Mutating a nanobody against ribosome-binding factor A

The target is ribosome-binding factor A from a Marinimicrobia bacterium: MTISINSIKPYKRSTRLSNQIQKILCSIFIKDMLIDNAIISITKVNLSSDIKLANVHISIFTSNNTDPSEILDRIIKEKKEIKYKMGLLLNAKYVPELKFHLDTSMKSYDEINNLLKK

The starting nanobody, numbered sequentially along its chain: QVQLVESGGGLVQAGGSLRLSCAVSGRTFSDLSPGWFRQAPGKEREFVATISALGRFTLYADSVKGRFTISRDTAKNMVFLQMNSLKIEDTALYYCAVGRLGSGYSARYPEGYDYWGQGTQVTVSS

Backbone model:
């Protein structure tokens, strides 16, 4: 019996959607949400089992003394327009609701430093 | 209780221009995200253009990008579609639609819209 790669694809659709959301949200943050003196990185996107909620984990590094939570609050205030733009770019009719979480992992900071040095 | 009335359709030669208008009544337009769709005879209704409630984001179907421009006038409760460089394949019944932010559907699809007009015919001749 040969296991077809097509028989696996439907089970992995939620993983592909979460990756798609991550790429789209990254582009929106870079192109459409110009926030001075901050580097915003999406570290992961977790979809709910019913695919109606996307939990978006965001790492924020500032080049000044700005509290990362203040930057997050600005993002949250724009959530409806961000979701609208994401929905236009997704290859799907249904658009998950967005919930943003601050990621305080020190690994995320090191990863950004490495990208900036290279 | 939102009503939409399209106008500005008609017969135009290929390469010509038309401006479609959509008057929105029955509630505050600033809470609504408008879009334009079209349907040619025997075809499925297709997306043309949409603009977000705050006007910050727009999207156009690839077939009309660079030729059509969606805009809105919130003070007059109007939405517009400027159509330039019209082609024979643009011939269709054009629908104005509006939907609320927070729907579970993308504004690219008809399911993202709660209210629809009756349509205005655009016919492009050679």

All structures and binding effects here are predicted by computation, not measured at the bench.

The first variant combines S33G, R56F, G104K and Y109H. The binder's S33 rests on target Y84, and its R56 pairs with target E78 and hydrogen-bonds to the D32 backbone. Its G104 shares a backbone hydrogen bond with target V95, and its Y109 lies against target A92 and K93. The predicted outcome is a loss of binding. The model cannot place this variant reliably, so no single mutation can be blamed, and the starting design remains the incumbent.

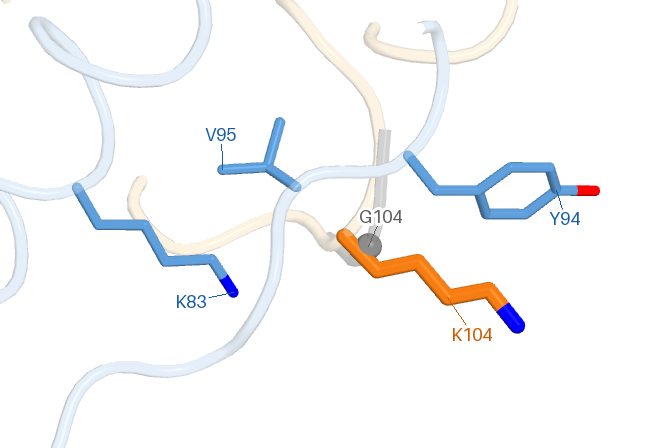
G104K is shown with the old residue in gray, the new one in orange, and target K83, Y94 and V95 in blue. These views use one predicted model apiece and draw its polar contacts as dashes; some don't hold up in repeat predictions, and the text doesn't count them.

L101I alters a CDR3 leucine that touches target K80 and Y84. No real effect on affinity is expected, and leucine stays. Isoleucine keeps only the K80 contact, and binder R108 loses its hydrogen bond to the target L88 backbone, suggesting that neither lost contact is decisive.

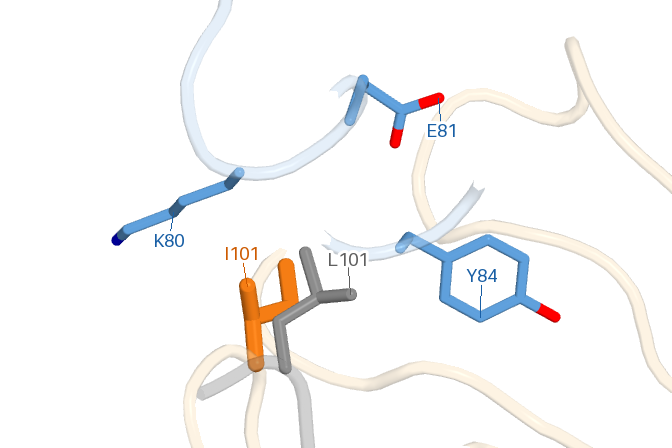
L101I is shown with target K80, E81 and Y84.

L101D puts an acid in place of that same leucine against target K80 and Y84. Next to the incumbent, this variant is predicted to bind better, and it takes over. The aspartate gives up Y84, stays against K80, and hydrogen-bonds through its backbone to target K83. With two lysines nearby, a negative charge probably suits the spot better than either hydrocarbon side chain.

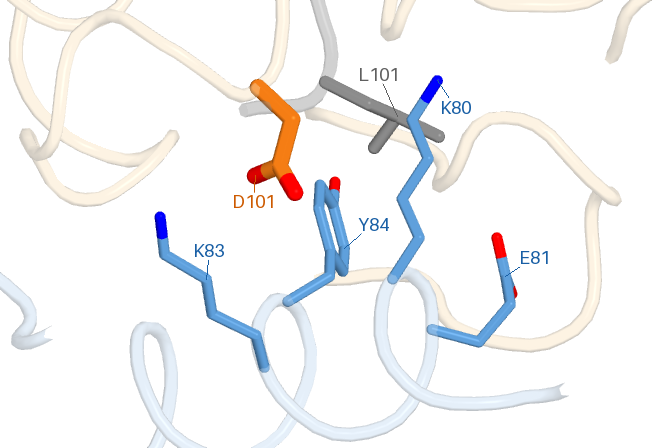
L101D is shown with target K80, E81, K83 and Y84.

S33A removes the hydroxyl from the CDR1 serine resting on target Y84. Grafting it onto the incumbent leaves the modelled grip about the same, so serine stays. Alanine touches the tyrosine too, implying that the hydroxyl adds little.

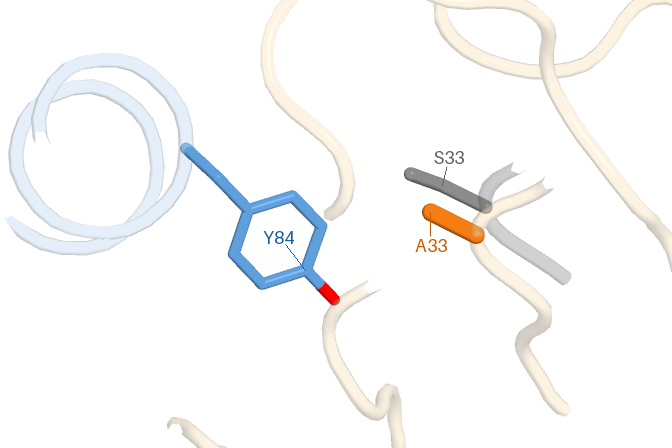
S33A is shown beside target Y84.

G104D adds an acidic side chain to the CDR3 glycine whose backbone pairs with target V95. The computed verdict is strongly stabilizing for binding, and the mutation is kept. D104 preserves that pairing, touches target Y94 and forms a salt bridge with target K83, which also gains hydrogen bonds from the backbones of binder G102 and S103. Gathering the loop around this lysine seems to outweigh two close approaches of like charges, binder D104 to target E97 and binder D101 to target E81.

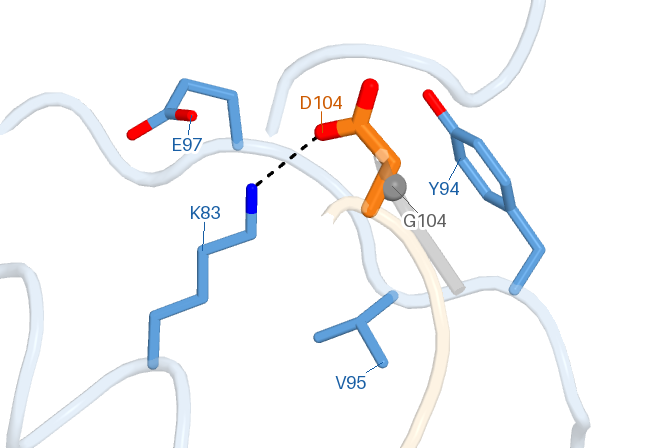
G104D is shown with target K83, Y94, V95 and E97.

L54K, R56L, F57G and D104Q come together. In CDR2, L54 contacts target E81, R56 holds target D32 and E78, and F57 nestles among target D32, E81, Y84 and K85. In CDR3, D104 bridges to target K83. As modelled, the combination appears to impair binding severely, and it is dropped. No trustworthy complex emerges. Removing two salt bridges and a well-seated ring could explain that, though their shares cannot be separated.

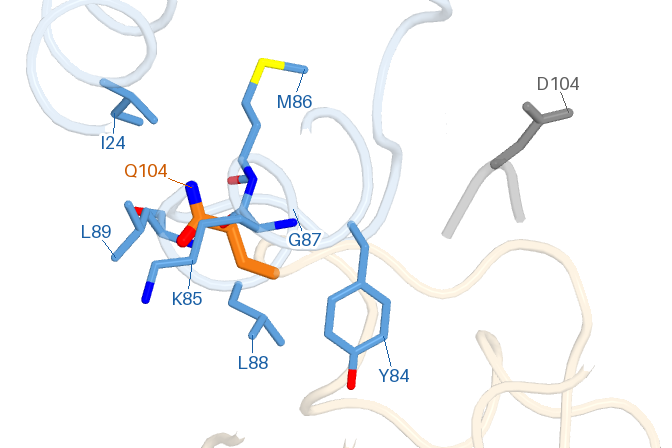
D104Q is shown with the variant laid onto the earlier design's pose, with target I24 and Y84 through L89 drawn.

The next variant carries P34A, R100E, S103N and S106G. Binder P34 and R100 make no persistent contact with the target. The S103 backbone bonds to target K83, while S106 touches and hydrogen-bonds to target G87 and pairs with the target K93 backbone. The predicted outcome is a gain in binding, and all four are carried forward. A34 and E100 still lack steady contacts, N103 only grazes target K83 and V95, and G106 keeps just the backbone pairing. These contacts do not explain the gain, and no one mutation can claim it.

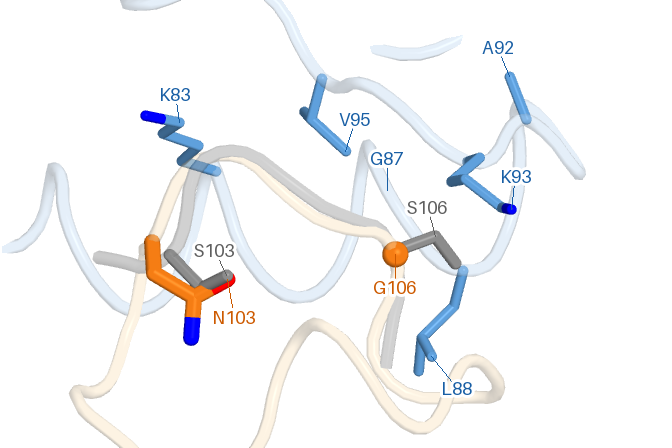
S106G and S103N are shown with target K83, G87, L88, A92, K93 and V95.

G102S gives a small side chain to the CDR3 glycine whose backbone bonds to target K83. The expected effect on affinity is detrimental, so glycine stays. Serine merely brushes K83, and binder R108 shifts its hydrogen bond from the backbone of target L88 to that of L90. Binder D101 no longer sits close to target E81, but that relief seems insufficient. The loop may need glycine to hold its shape.

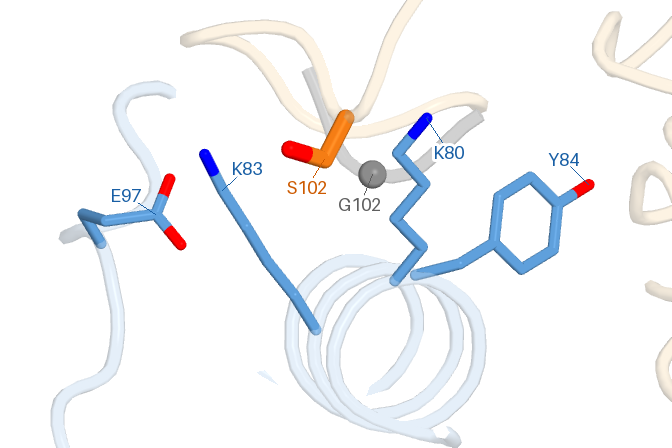
G102S is shown with target K80, K83, Y84 and E97.

I51Y enlarges a CDR2 residue that meets target Y84 through a backbone hydrogen bond. Compared with the incumbent, the variant is predicted to bind worse and is set aside. The bond survives, so the contacts offer no explanation. Perhaps the ring fits poorly within the nanobody itself.

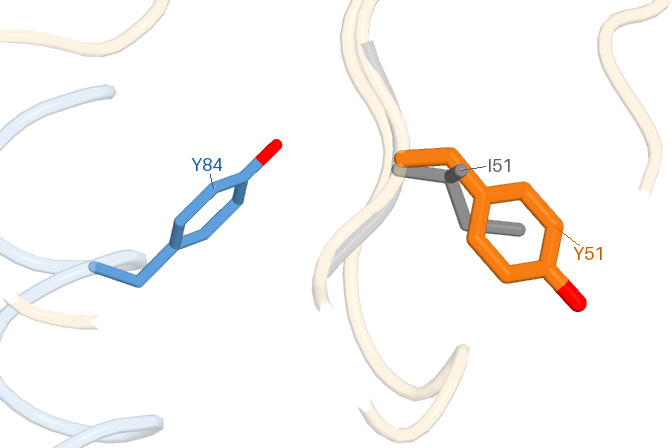
I51Y is shown beside target Y84.

Y109F takes the hydroxyl off the CDR3 tyrosine lying against target A92 and K93. Adding it to the incumbent leaves the computed grip essentially unchanged, and tyrosine stays. Phenylalanine keeps K93 but loses A92, so both the hydroxyl and the A92 contact look dispensable.

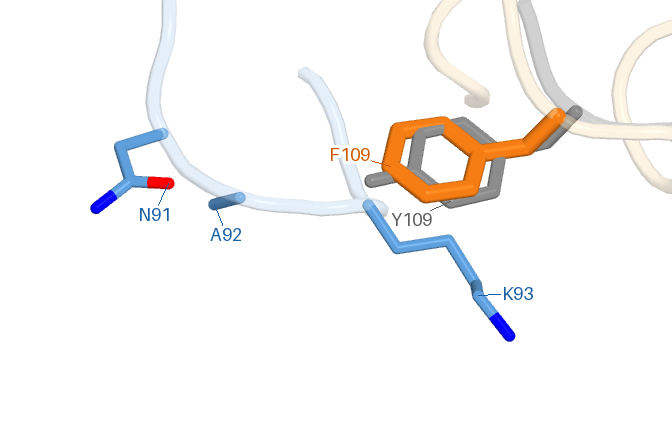
Y109F is shown with target N91, A92 and K93.

Y105W enlarges a CDR3 aromatic that, in the incumbent, only skims target K93 and V95. The predicted verdict is neutral for binding, and the mutation is not kept. Tryptophan settles against K93, but more contact with a flexible lysine apparently buys little.

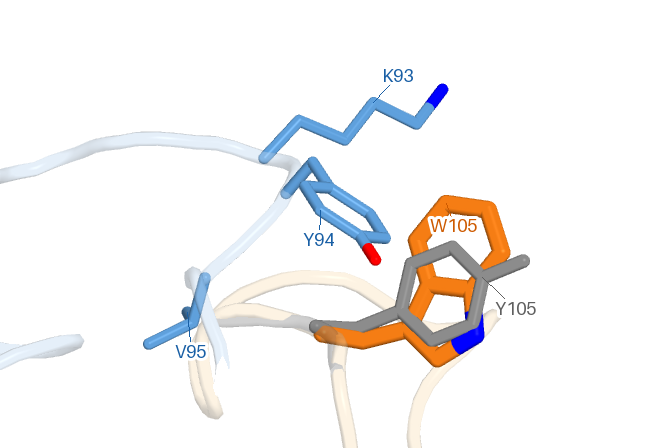
Y105W is shown with target K93, Y94 and V95.

S33L, S52V, R56K and F57E arrive as a set. Binder S33, S52 and F57 all touch target Y84, S52 also hydrogen-bonds to target E81, and R56 reaches target D32 and E78. In the model the set appears to weaken binding greatly, and the incumbent stands. The variant has no dependable bound position. Crowding Y84 and placing a glutamate near the acidic D32 and E81 are plausible causes, though neither is tested alone.

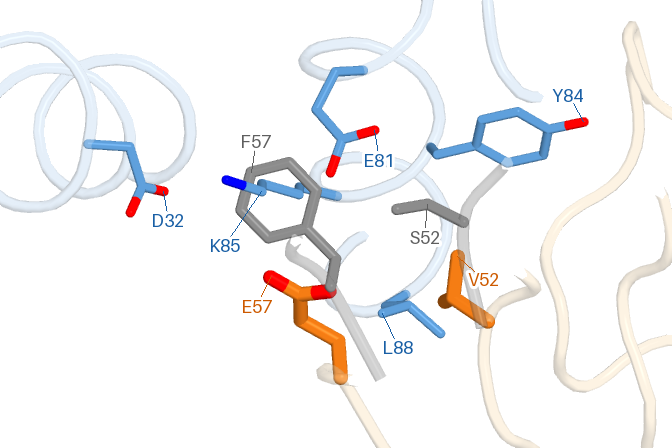
F57E and S52V are shown with target D32, E81, Y84, K85 and L88.

A107G removes a CDR3 methyl group that sits against target Y84. The computed outcome is no real change in binding, and alanine stays. Glycine loses Y84 and makes only glancing contact with target L88, so the methyl is probably a minor contributor.

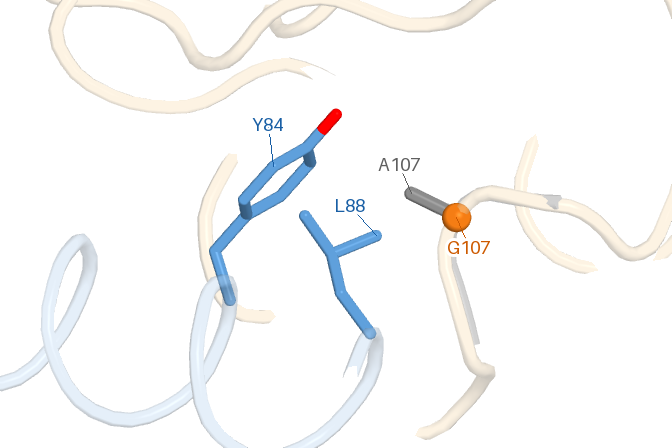
A107G is shown with target Y84 and L88.

Another variant joins R56K, F57N, G102Y and G106N. Binder R56 and F57 cover the target patch around D32, E78 and E81, while the two glycines bond through their backbones to target K83 and K93. The expected effect on affinity is severely detrimental, and none is kept. With no reliable complex to inspect, the damage could lie in CDR2, in CDR3 or in both.

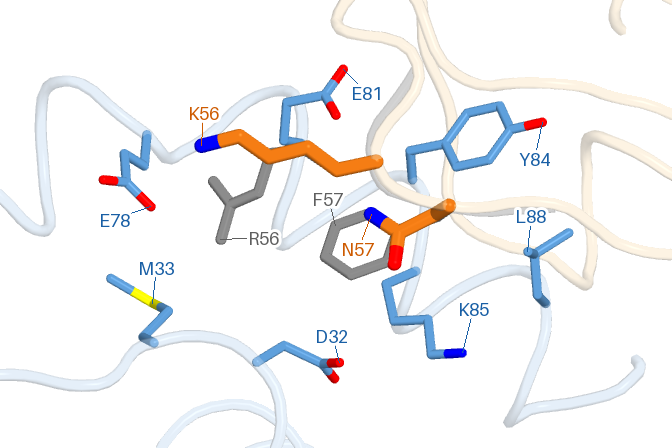
F57N and R56K are shown with the variant laid onto the earlier design's pose, among target D32, M33, E78, E81, Y84, K85 and L88.

T50F replaces the CDR2 threonine that hydrogen-bonds to target Y84. Against the incumbent, this variant is predicted to bind far worse, and threonine stays. This one mutation is enough to leave the model without a convincing complex. Phenylalanine cannot make the side-chain hydrogen bond, and its bulk probably intrudes on the space Y84 needs.

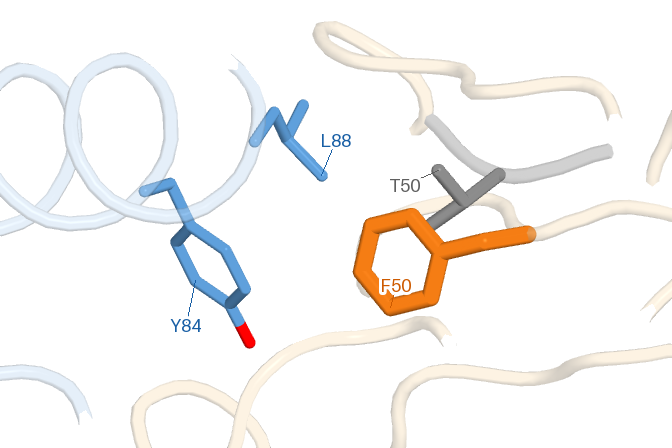
T50F is shown with target Y84 and L88.

R56T shortens the CDR2 arginine that forms a salt bridge with target E78 and bonds to the D32 backbone. Putting it into the incumbent loosens the predicted grip, so arginine stays. Threonine loses both interactions and scarcely reaches target E81. This acidic patch seems to reward a long, positively charged side chain.

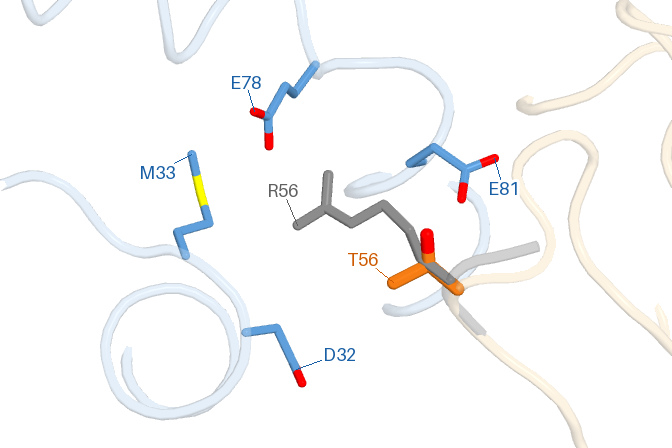
R56T is shown with target D32, M33, E78 and E81.

G102W puts a large aromatic on the CDR3 glycine that bonds to target K83. The computed verdict is strongly destabilizing for binding, and glycine is retained. Tryptophan keeps the backbone bond and even adds contact with target K80, so the contacts do not account for the loss. Since serine also does worse here, the likelier reason is that a side chain strains or displaces the loop.

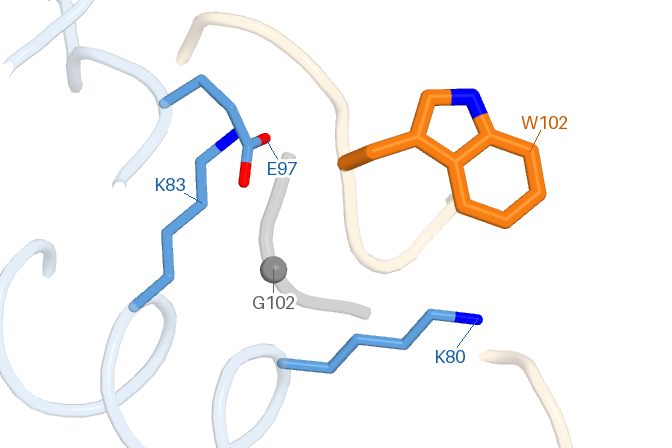
G102W is shown with the old binder laid onto the new pose, beside target K80, K83 and E97.

The best design overall carries P34A, R100E, L101D, S103N, G104D and S106G. Its interface is modelled with confidence, and it is predicted to bind far better than the start.

Its sequence is: QVQLVESGGGLVQAGGSLRLSCAVSGRTFSDLSAGWFRQAPGKEREFVATISALGRFTLYADSVKGRFTISRDTAKNMVFLQMNSLKIEDTALYYCAVGEDGNDYGARYPEGYDYWGQGTQVTVSS

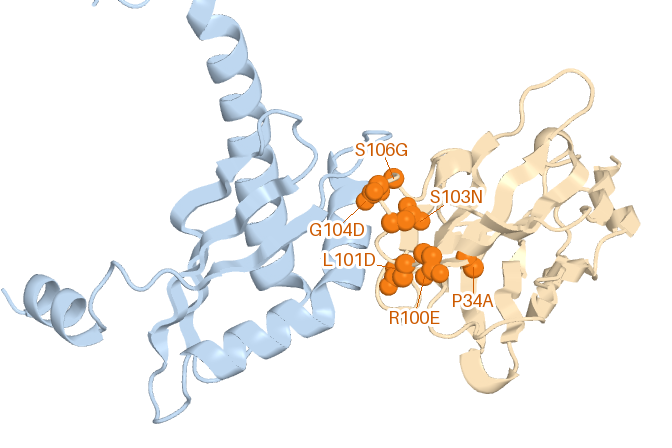
The whole final complex is shown with the target in pale blue, the binder in pale orange, and side chains that differ from the start as orange spheres.

The predictions favor a binder that holds the target helix bearing K80, E81, K83 and Y84 with both CDR2 and CDR3. Around Y84 they favor small residues, with hydrogen-bonding threonine at binder position 50 and serine or alanine at 33. Isoleucine is preferred to tyrosine at 51, and arginine at 56 supplies the reach and charge for target E78 and D32. Binder S52 and F57 look worth keeping for their contacts with target E81 and Y84, although neither is mutated alone.

In CDR3, the predictions favor aspartate at 101 and especially at 104, facing target K80 and K83, with glycine at 102. The backbones of binder residues 104 and 106 pair with target V95 and K93 in the best design, while the mutations at 34, 100, 103 and 106 are supported only as a group. Conservative changes at 105, 107 and 109 make little predicted difference. The things to avoid are aromatic bulk at 50 or 51, a side chain at 102, a short neutral residue at 56, and replacing R56 and F57 together as part of a wider overhaul.